Client: What chemical problem does this site on the LamG-like jellyroll fold domain-containing protein from Catenovulum sediminis pose for a nanobody?

The target is: MQINRLVQVCLLSCALTSMAIGSPSVDSDSECWRLAHFLNITQSNIEIVGSPKKSSDKDSALVFNGINDRLFITKSPVHNYTGFTIEMEVHPYAFSEKNSEPRLLHFESTEDGNKRITMEMRITEDNNWYFDAFLKNGKEGLTLVDPNKLHATERWYNVAITYDGHWFSTWVQGKKELSQSFYFNGLGEHITGSVAARLNKVHWFKGEIGQICYSNRVLSASQFKLQ

The starting nanobody is: QVQLVESGGGLVQAGGSLRLSCAASGSVYKLDETGWYRQAPGKQRELVAVIDDDGNTNYADSVEGRSTISSDNAKNTVYLQLSSLKPEDTAVYYCNAEVVTPGVIRRWREYWGQGTQVTVSS

Structure prediction before any mutation:
Amino acid sequence: MQINRLVQVCLLSCALTSMAIGSPSVDSDSECWRLAHFLNITQSNIEIVGSPKKSSDKDSALVFNGINDRLFITKSPVHNYTGFTIEMEVHPYAFSEKNSEPRLLHFESTEDGNKRITMEMRITEDNNWYFDAFLKNGKEGLTLVDPNKLHATERWYNVAITYDGHWFSTWVQGKKELSQSFYFNGLGEHITGSVAARLNKVHWFKGEIGQICYSNRVLSASQFKLQ
Amino acid sequence: QVQLVESGGGLVQAGGSLRLSCAASGSVYKLDETGWYRQAPGKQRELVAVIDDDGNTNYADSVEGRSTISSDNAKNTVYLQLSSLKPEDTAVYYCNAEVVTPGVIRRWREYWGQGTQVTVSS
């Protein structure tokens, strides 16, 4: 009966465009967090840890101190693992020994700790960074990392990862950097997560994070929510 | 091909100490989570200690306070120091590691060592 609760309406799932015209399900395919709003709004699935402050540069952004500031998350906005997109507005600060491999985003299954999605920056002593994006699916994992794809610290970037059911890809400023095939069947129903640190409370991010946008479909660069 | 090679086992009197080593060789970028497990005759393999690539550790209750796990990331080697050894610690000790291969695109793979015998005499 879920189909008959749906009631022969392929329109519910395959009519995403018509549901976008008059249906909340198309609107629910994407969700954007404006991190500074969490200073003023209590969310049951998001906990502010430490004392991150509102950015003076960007109204959406929080400043993370690289020591003990993070968000703790108990519900993922991503639930479609046949295709998804995660985008972040990030302003990494300069290199220090405590800001050399900061974690931007971490989602992990509570049912299976070998199911993970993470985004990190690798910050070099010359005050550049390169992207490190990671999927783990049981006993296999894939990181997309290239130390030659350097970007200067101390400015704003829009970074993204996409998964289309086959290709896992990284993006910086709307330009694809790396792509590799990998099988990933999702995090399951229940997760824990973190912004600006690893779940085990190391690799703290020092810098600013503005919006994080989650789409439950693979987006092309022209479709990215952050531009 | 990656291999994990244990060393440092042997015969020791009760109350004594041993240091076990596990070195990863082959195409290794780094060790992610590594640990020591043990299996006494007729028993299931059980966790002894784990350490992650950030240095965070966790110990089984049976060895907490008597063991120290540590790593040397430059040598891709993990160590287990056992002290105040008891006859109940007699077992084959196995190294386990998630090994990350080098390259632009990296893979995580789990490996086990062949085991090293620890025998504690009364």

Consultant: The site mixes exposed strand backbone, hydrophobic side chains and charges of both signs, so a binder must cover greasy surface while giving polar groups partners. Nothing here comes from a binding experiment; structures and outcomes alike are computed predictions. Numbering is sequential along each chain, with no antibody scheme.

Client: What happens with D52H and R109W together?

Consultant: Binder Asp52, in CDR2, hydrogen-bonds to target Asn200, while Arg109, in CDR3, forms a salt bridge with target Glu140. The variant is predicted to be deleterious. No reliable binding pose emerges; losing those polar partners may be why, but neither replacement can be blamed alone.

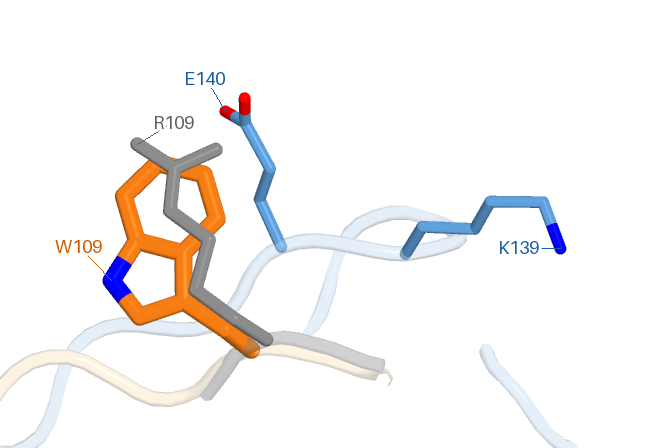
R109W is shown near target Lys139 and Glu140, with the old side chain gray, the new one orange and target residues blue. In every panel, a dashed line is a polar contact in that particular model; the text counts only contacts that most of the models share.

Client: And D54S? Binder Asp54 pairs with target Arg198, touches Val202 and hydrogen-bonds to His203.

Consultant: This is predicted to be deleterious, and the nanobody's placement becomes uncertain. Serine lacks the negative charge that probably suits the target's arginine.

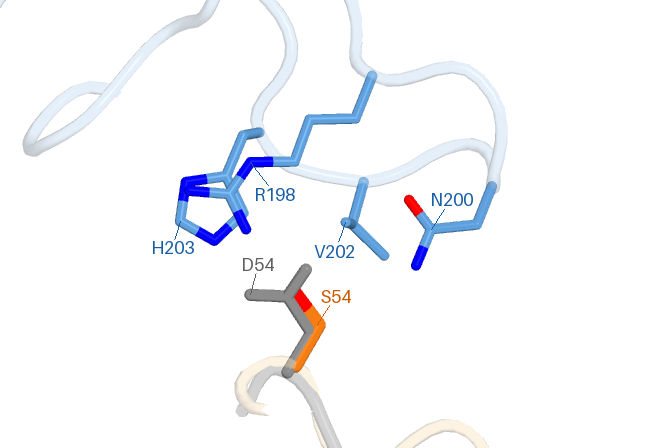
D54S is laid onto the earlier design's pose, beside target Arg198, Asn200, Val202 and His203.

Client: What about R107K, where the CDR3 arginine only grazes target Glu140 and Gly141?

Consultant: The prediction is neutral. Lysine rests against target Glu140 and the pose shifts, with neighboring contacts gained and lost in a seemingly even trade. The starting sequence remains the best design so far.

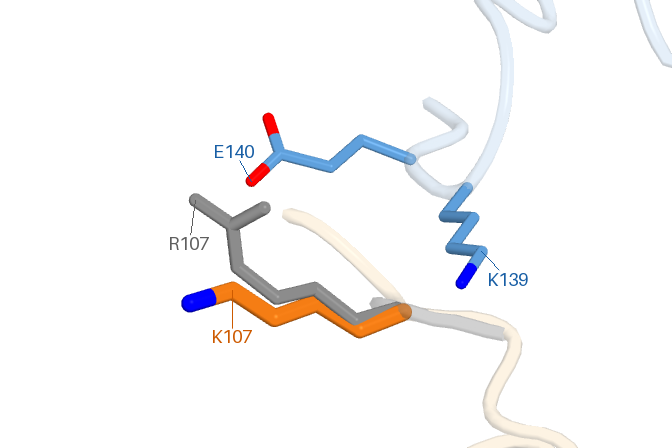
R107K is shown near target Lys139 and Glu140, with the old binder laid onto the new pose.

Client: How do I105V and R109K fare together?

Consultant: Binder Ile105 lies against target Leu142, Leu144 and Gln180, and Arg109 pairs with target Glu140. The combination is predicted to be beneficial and becomes the best design so far. Val105 gives up Leu142, and Lys109 loses the salt bridge, but binder Arg107 now reaches target Leu142, Val104 packs against target Val145, and Trp108 hydrogen-bonds to target Thr143. The loop may settle better overall, though neither replacement is isolated.

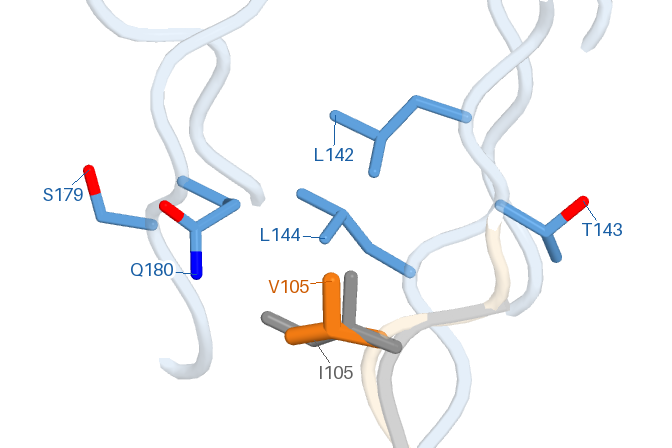
I105V is shown with target Leu142, Thr143, Leu144, Ser179 and Gln180.

Client: Suppose that design takes D54Y, G103S, R106P and E110S.

Consultant: Binder Asp54 now just brushes target Asn200, as Gly103 does target Val145. Arg106 makes a backbone hydrogen bond with target Thr143, and Glu110 holds target Lys139 through both backbone and charge. The set is predicted to be strongly deleterious, with no dependable pose. Proline at 106 lacks an amide hydrogen and could disrupt strand pairing, but the other replacements may contribute.

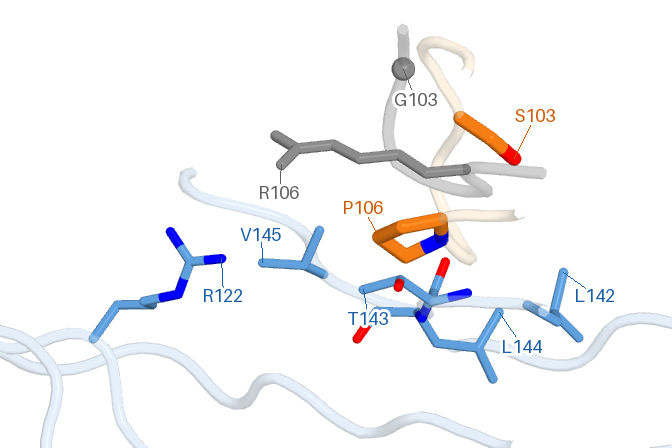
R106P and G103S are laid onto the earlier design's pose, near target Arg122, Thr143 and Val145.

Client: What does V104P do? Binder Val104 bonds to the backbone of target Val145 and contacts Asp146 and Leu178.

Consultant: It is predicted to be strongly deleterious in this background. The complex cannot be placed with confidence, so contacts offer no explanation.

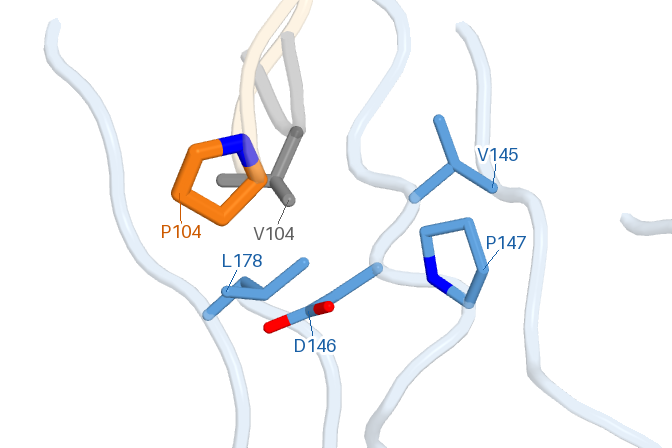
V104P is shown beside target Val145, Asp146, Pro147 and Leu178.

Client: And V104P with W108T?

Consultant: Val104 starts as before, while binder Trp108 covers target Phe134 and hydrogen-bonds to Thr143 and the Gly141 backbone. This pair is predicted to be neutral and is not kept. Pro104 and Thr108 retain both backbone bonds, although the Phe134 and Thr143 contacts go. Threonine thus offsets the proline's penalty, perhaps because a stiffer loop cannot also seat a bulky indole.

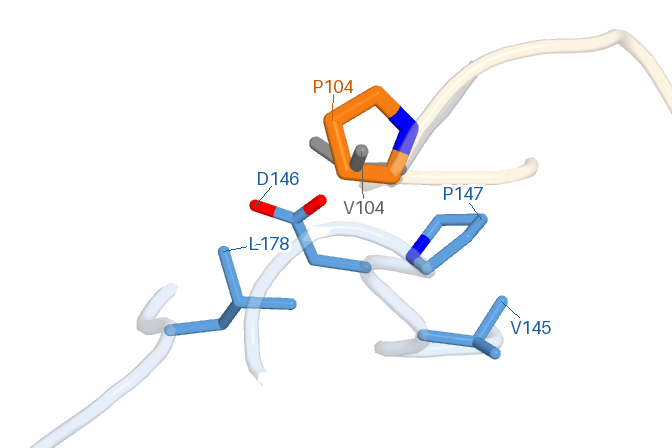
V104P, from the paired variant, is shown with target Val145, Asp146, Pro147 and Leu178.

Client: What of D54L, given that binder Asp54 makes only glancing contact with target Asn200?

Consultant: Leucine is predicted to be strongly deleterious, leaving no trustworthy pose. That faint contact hardly explains it, but a hydrophobic side chain may suit the polar loop around target Arg198 poorly.

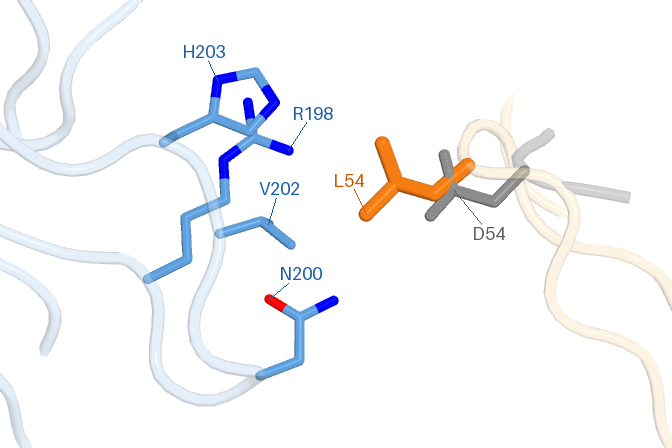
D54L is shown near target Arg198, Asn200, Val202 and His203.

Client: How about V104P, V105I, R107Y and W108T at once?

Consultant: Binder Val104 and Trp108 sit as described, Val105 touches target Leu144 and Gln180, and Arg107 meets target Leu142 and the Ser181 backbone. The variant is predicted to be beneficial, and all four replacements carry forward. Pro104 and Thr108 keep their backbone bonds, Ile105 contacts target Leu178 and Gln180, and Tyr107 lies on target Leu142. Binder Asp54 also regains its salt bridge to target Arg198 and bonds to Asn200, suggesting that both loops sit better.

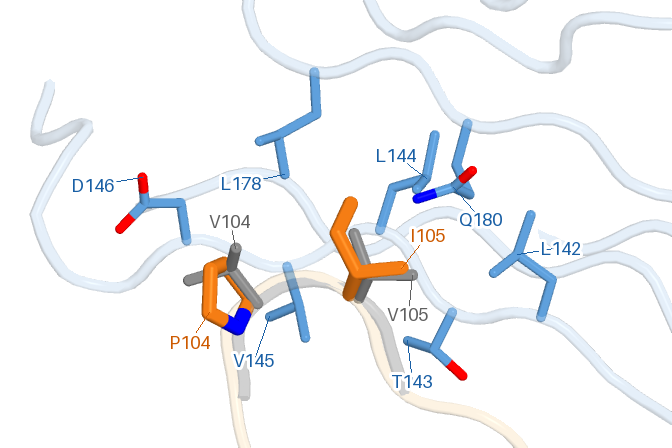
V104P and V105I are shown with target Leu144, Val145, Asp146, Leu178 and Gln180.

Client: What if Y107R reverts the tyrosine resting on target Leu142?

Consultant: That is predicted to be neutral, so tyrosine stays. Arginine still touches Leu142 and adds a hydrogen bond to the target's Ser181 backbone. Apparently either a ring or a long aliphatic stem can cover this leucine.

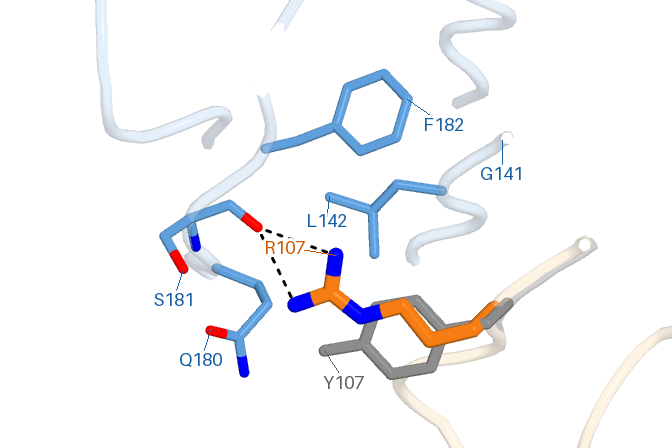
Y107R is shown near target Leu142, Gln180, Ser181 and Phe182.

Client: And R106S with Y107M?

Consultant: Binder Arg106 bonds to the backbone of target Thr143 and leans on Val145, close to the positively charged Arg122; Tyr107 covers target Leu142. Together the replacements are predicted to be strongly deleterious, and no convincing pose results. Any relief of charge repulsion may be outweighed by lost packing at either position.

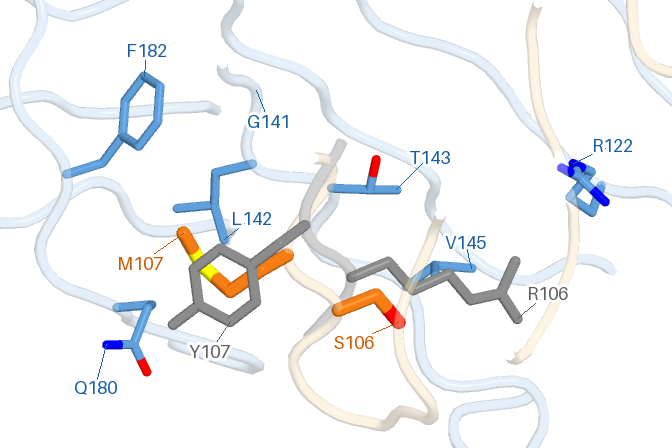
R106S and Y107M are shown with target Arg122, Leu142, Thr143 and Val145.

Client: What about D53N with R106T? Binder Asp53 scarcely reaches target Arg198, and Arg106 sits as before.

Consultant: This variant is predicted to be strongly deleterious, with its placement unresolved. Threonine may not replace arginine's reach, though removing a negative charge near target Arg198 could also matter.

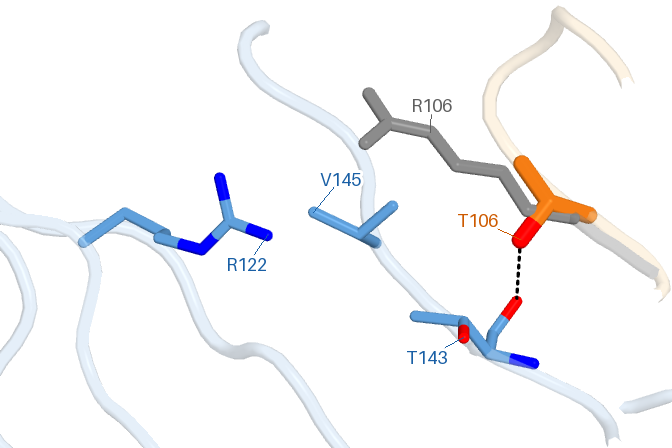
R106T is shown beside target Arg122, Thr143 and Val145.

Client: How does T108W fare, where binder Thr108 touches target Gly141 and bonds to its backbone?

Consultant: It is predicted to be deleterious, even though tryptophan recovers the contacts with target Phe134 and Thr143. The contacts do not explain this, but it fits the idea that tryptophan is awkward in a loop containing Pro104.

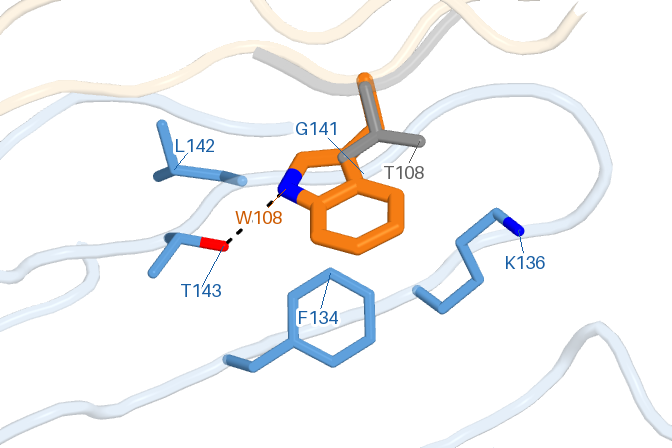
T108W is shown with target Phe134, Lys136, Gly141 and Thr143.

Client: And P104G? Binder Pro104 pairs with the backbone of target Val145 and nestles against Asp146 and Leu178.

Consultant: Glycine is predicted to be strongly deleterious. The backbone bond survives, but the packing disappears, and added flexibility probably makes the loop costlier to order.

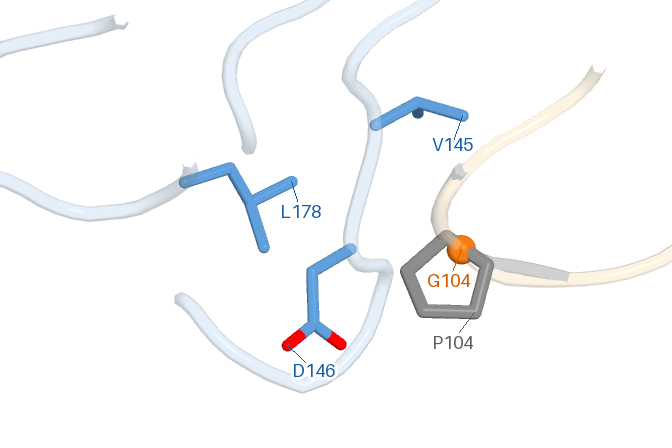
P104G is shown near target Val145, Asp146 and Leu178.

Client: What follows from D54Y with P104H?

Consultant: Binder Asp54 engages target Arg198 and Asn200, and Pro104 has the contacts you just gave. The pair is predicted to be strongly deleterious. Tyr54 merely rests on Asn200, while His104 keeps the backbone bond but trades target Leu178 for Pro147. The lost salt bridge, the lost hydrophobic contact or both may be responsible.

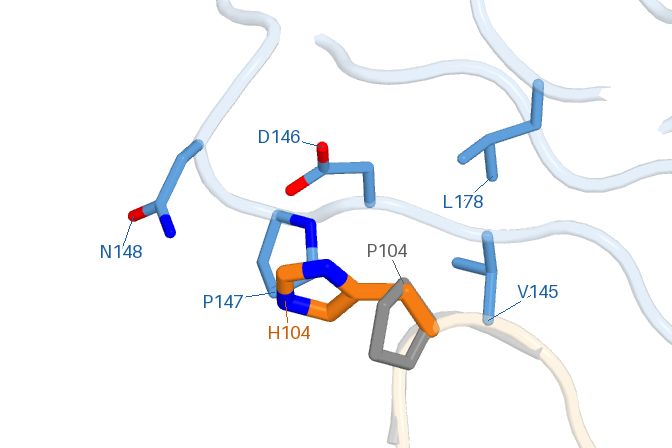
P104H is shown with target Val145, Asp146, Pro147, Asn148 and Leu178.

Client: What about E110P, with binder Glu110 now simply lying against target Lys139?

Consultant: This replacement is predicted to be beneficial and is kept. Proline maintains that contact. The glutamate has no salt bridge left to lose in this background, so proline may steady the loop at little cost.

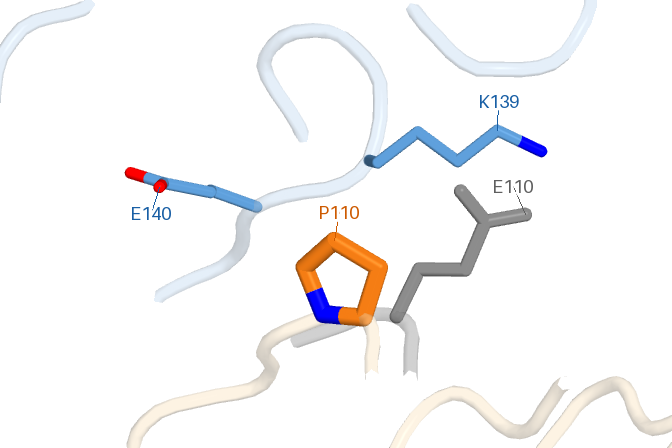
E110P is shown beside target Lys139 and Glu140.

Client: Which design comes out best overall?

Consultant: The one carrying V104P, R107Y, W108T, R109K and E110P, with Ile105 restored. It is predicted to be far better than the start, with a confidently modelled interface.

Its sequence is: QVQLVESGGGLVQAGGSLRLSCAASGSVYKLDETGWYRQAPGKQRELVAVIDDDGNTNYADSVEGRSTISSDNAKNTVYLQLSSLKPEDTAVYYCNAEVVTPGPIRYTKPYWGQGTQVTVSS

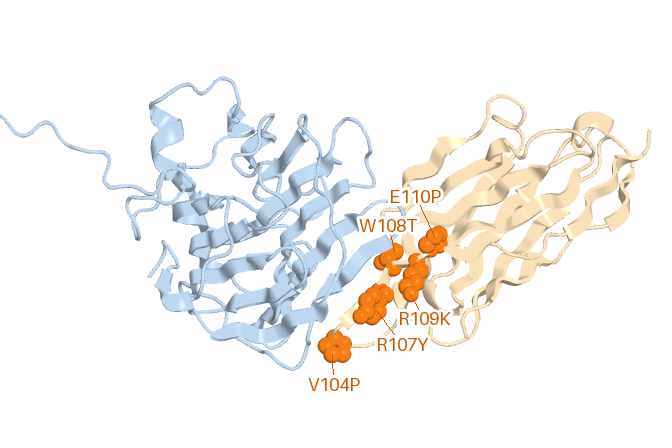
The final complex shows the target in pale blue and the binder in pale orange, with side chains that differ from the start as orange spheres.

Client: So what does this target want from a binder?

Consultant: The predictions favor a CDR3 whose backbone at 104, 106 and 108 pairs with target Val145, Thr143 and Gly141. Along it, they favor compact packing from Pro104 provided Thr108 accompanies it, a branched hydrophobic residue at 105, tyrosine or arginine at 107 over target Leu142, and proline at 110 against target Lys139. Binder Arg106 appears worth keeping despite target Arg122, although it is never replaced alone. Acidic binder residues complete the modelled interface, with Asp54 facing target Arg198 and Glu98, which is never varied, facing target Lys136.

The predictions argue against uncharged replacements at 54, glycine at 104, and Trp108 alongside Pro104. They also favor judging the loop as a whole, since a side chain that adds contacts can still make the design worse.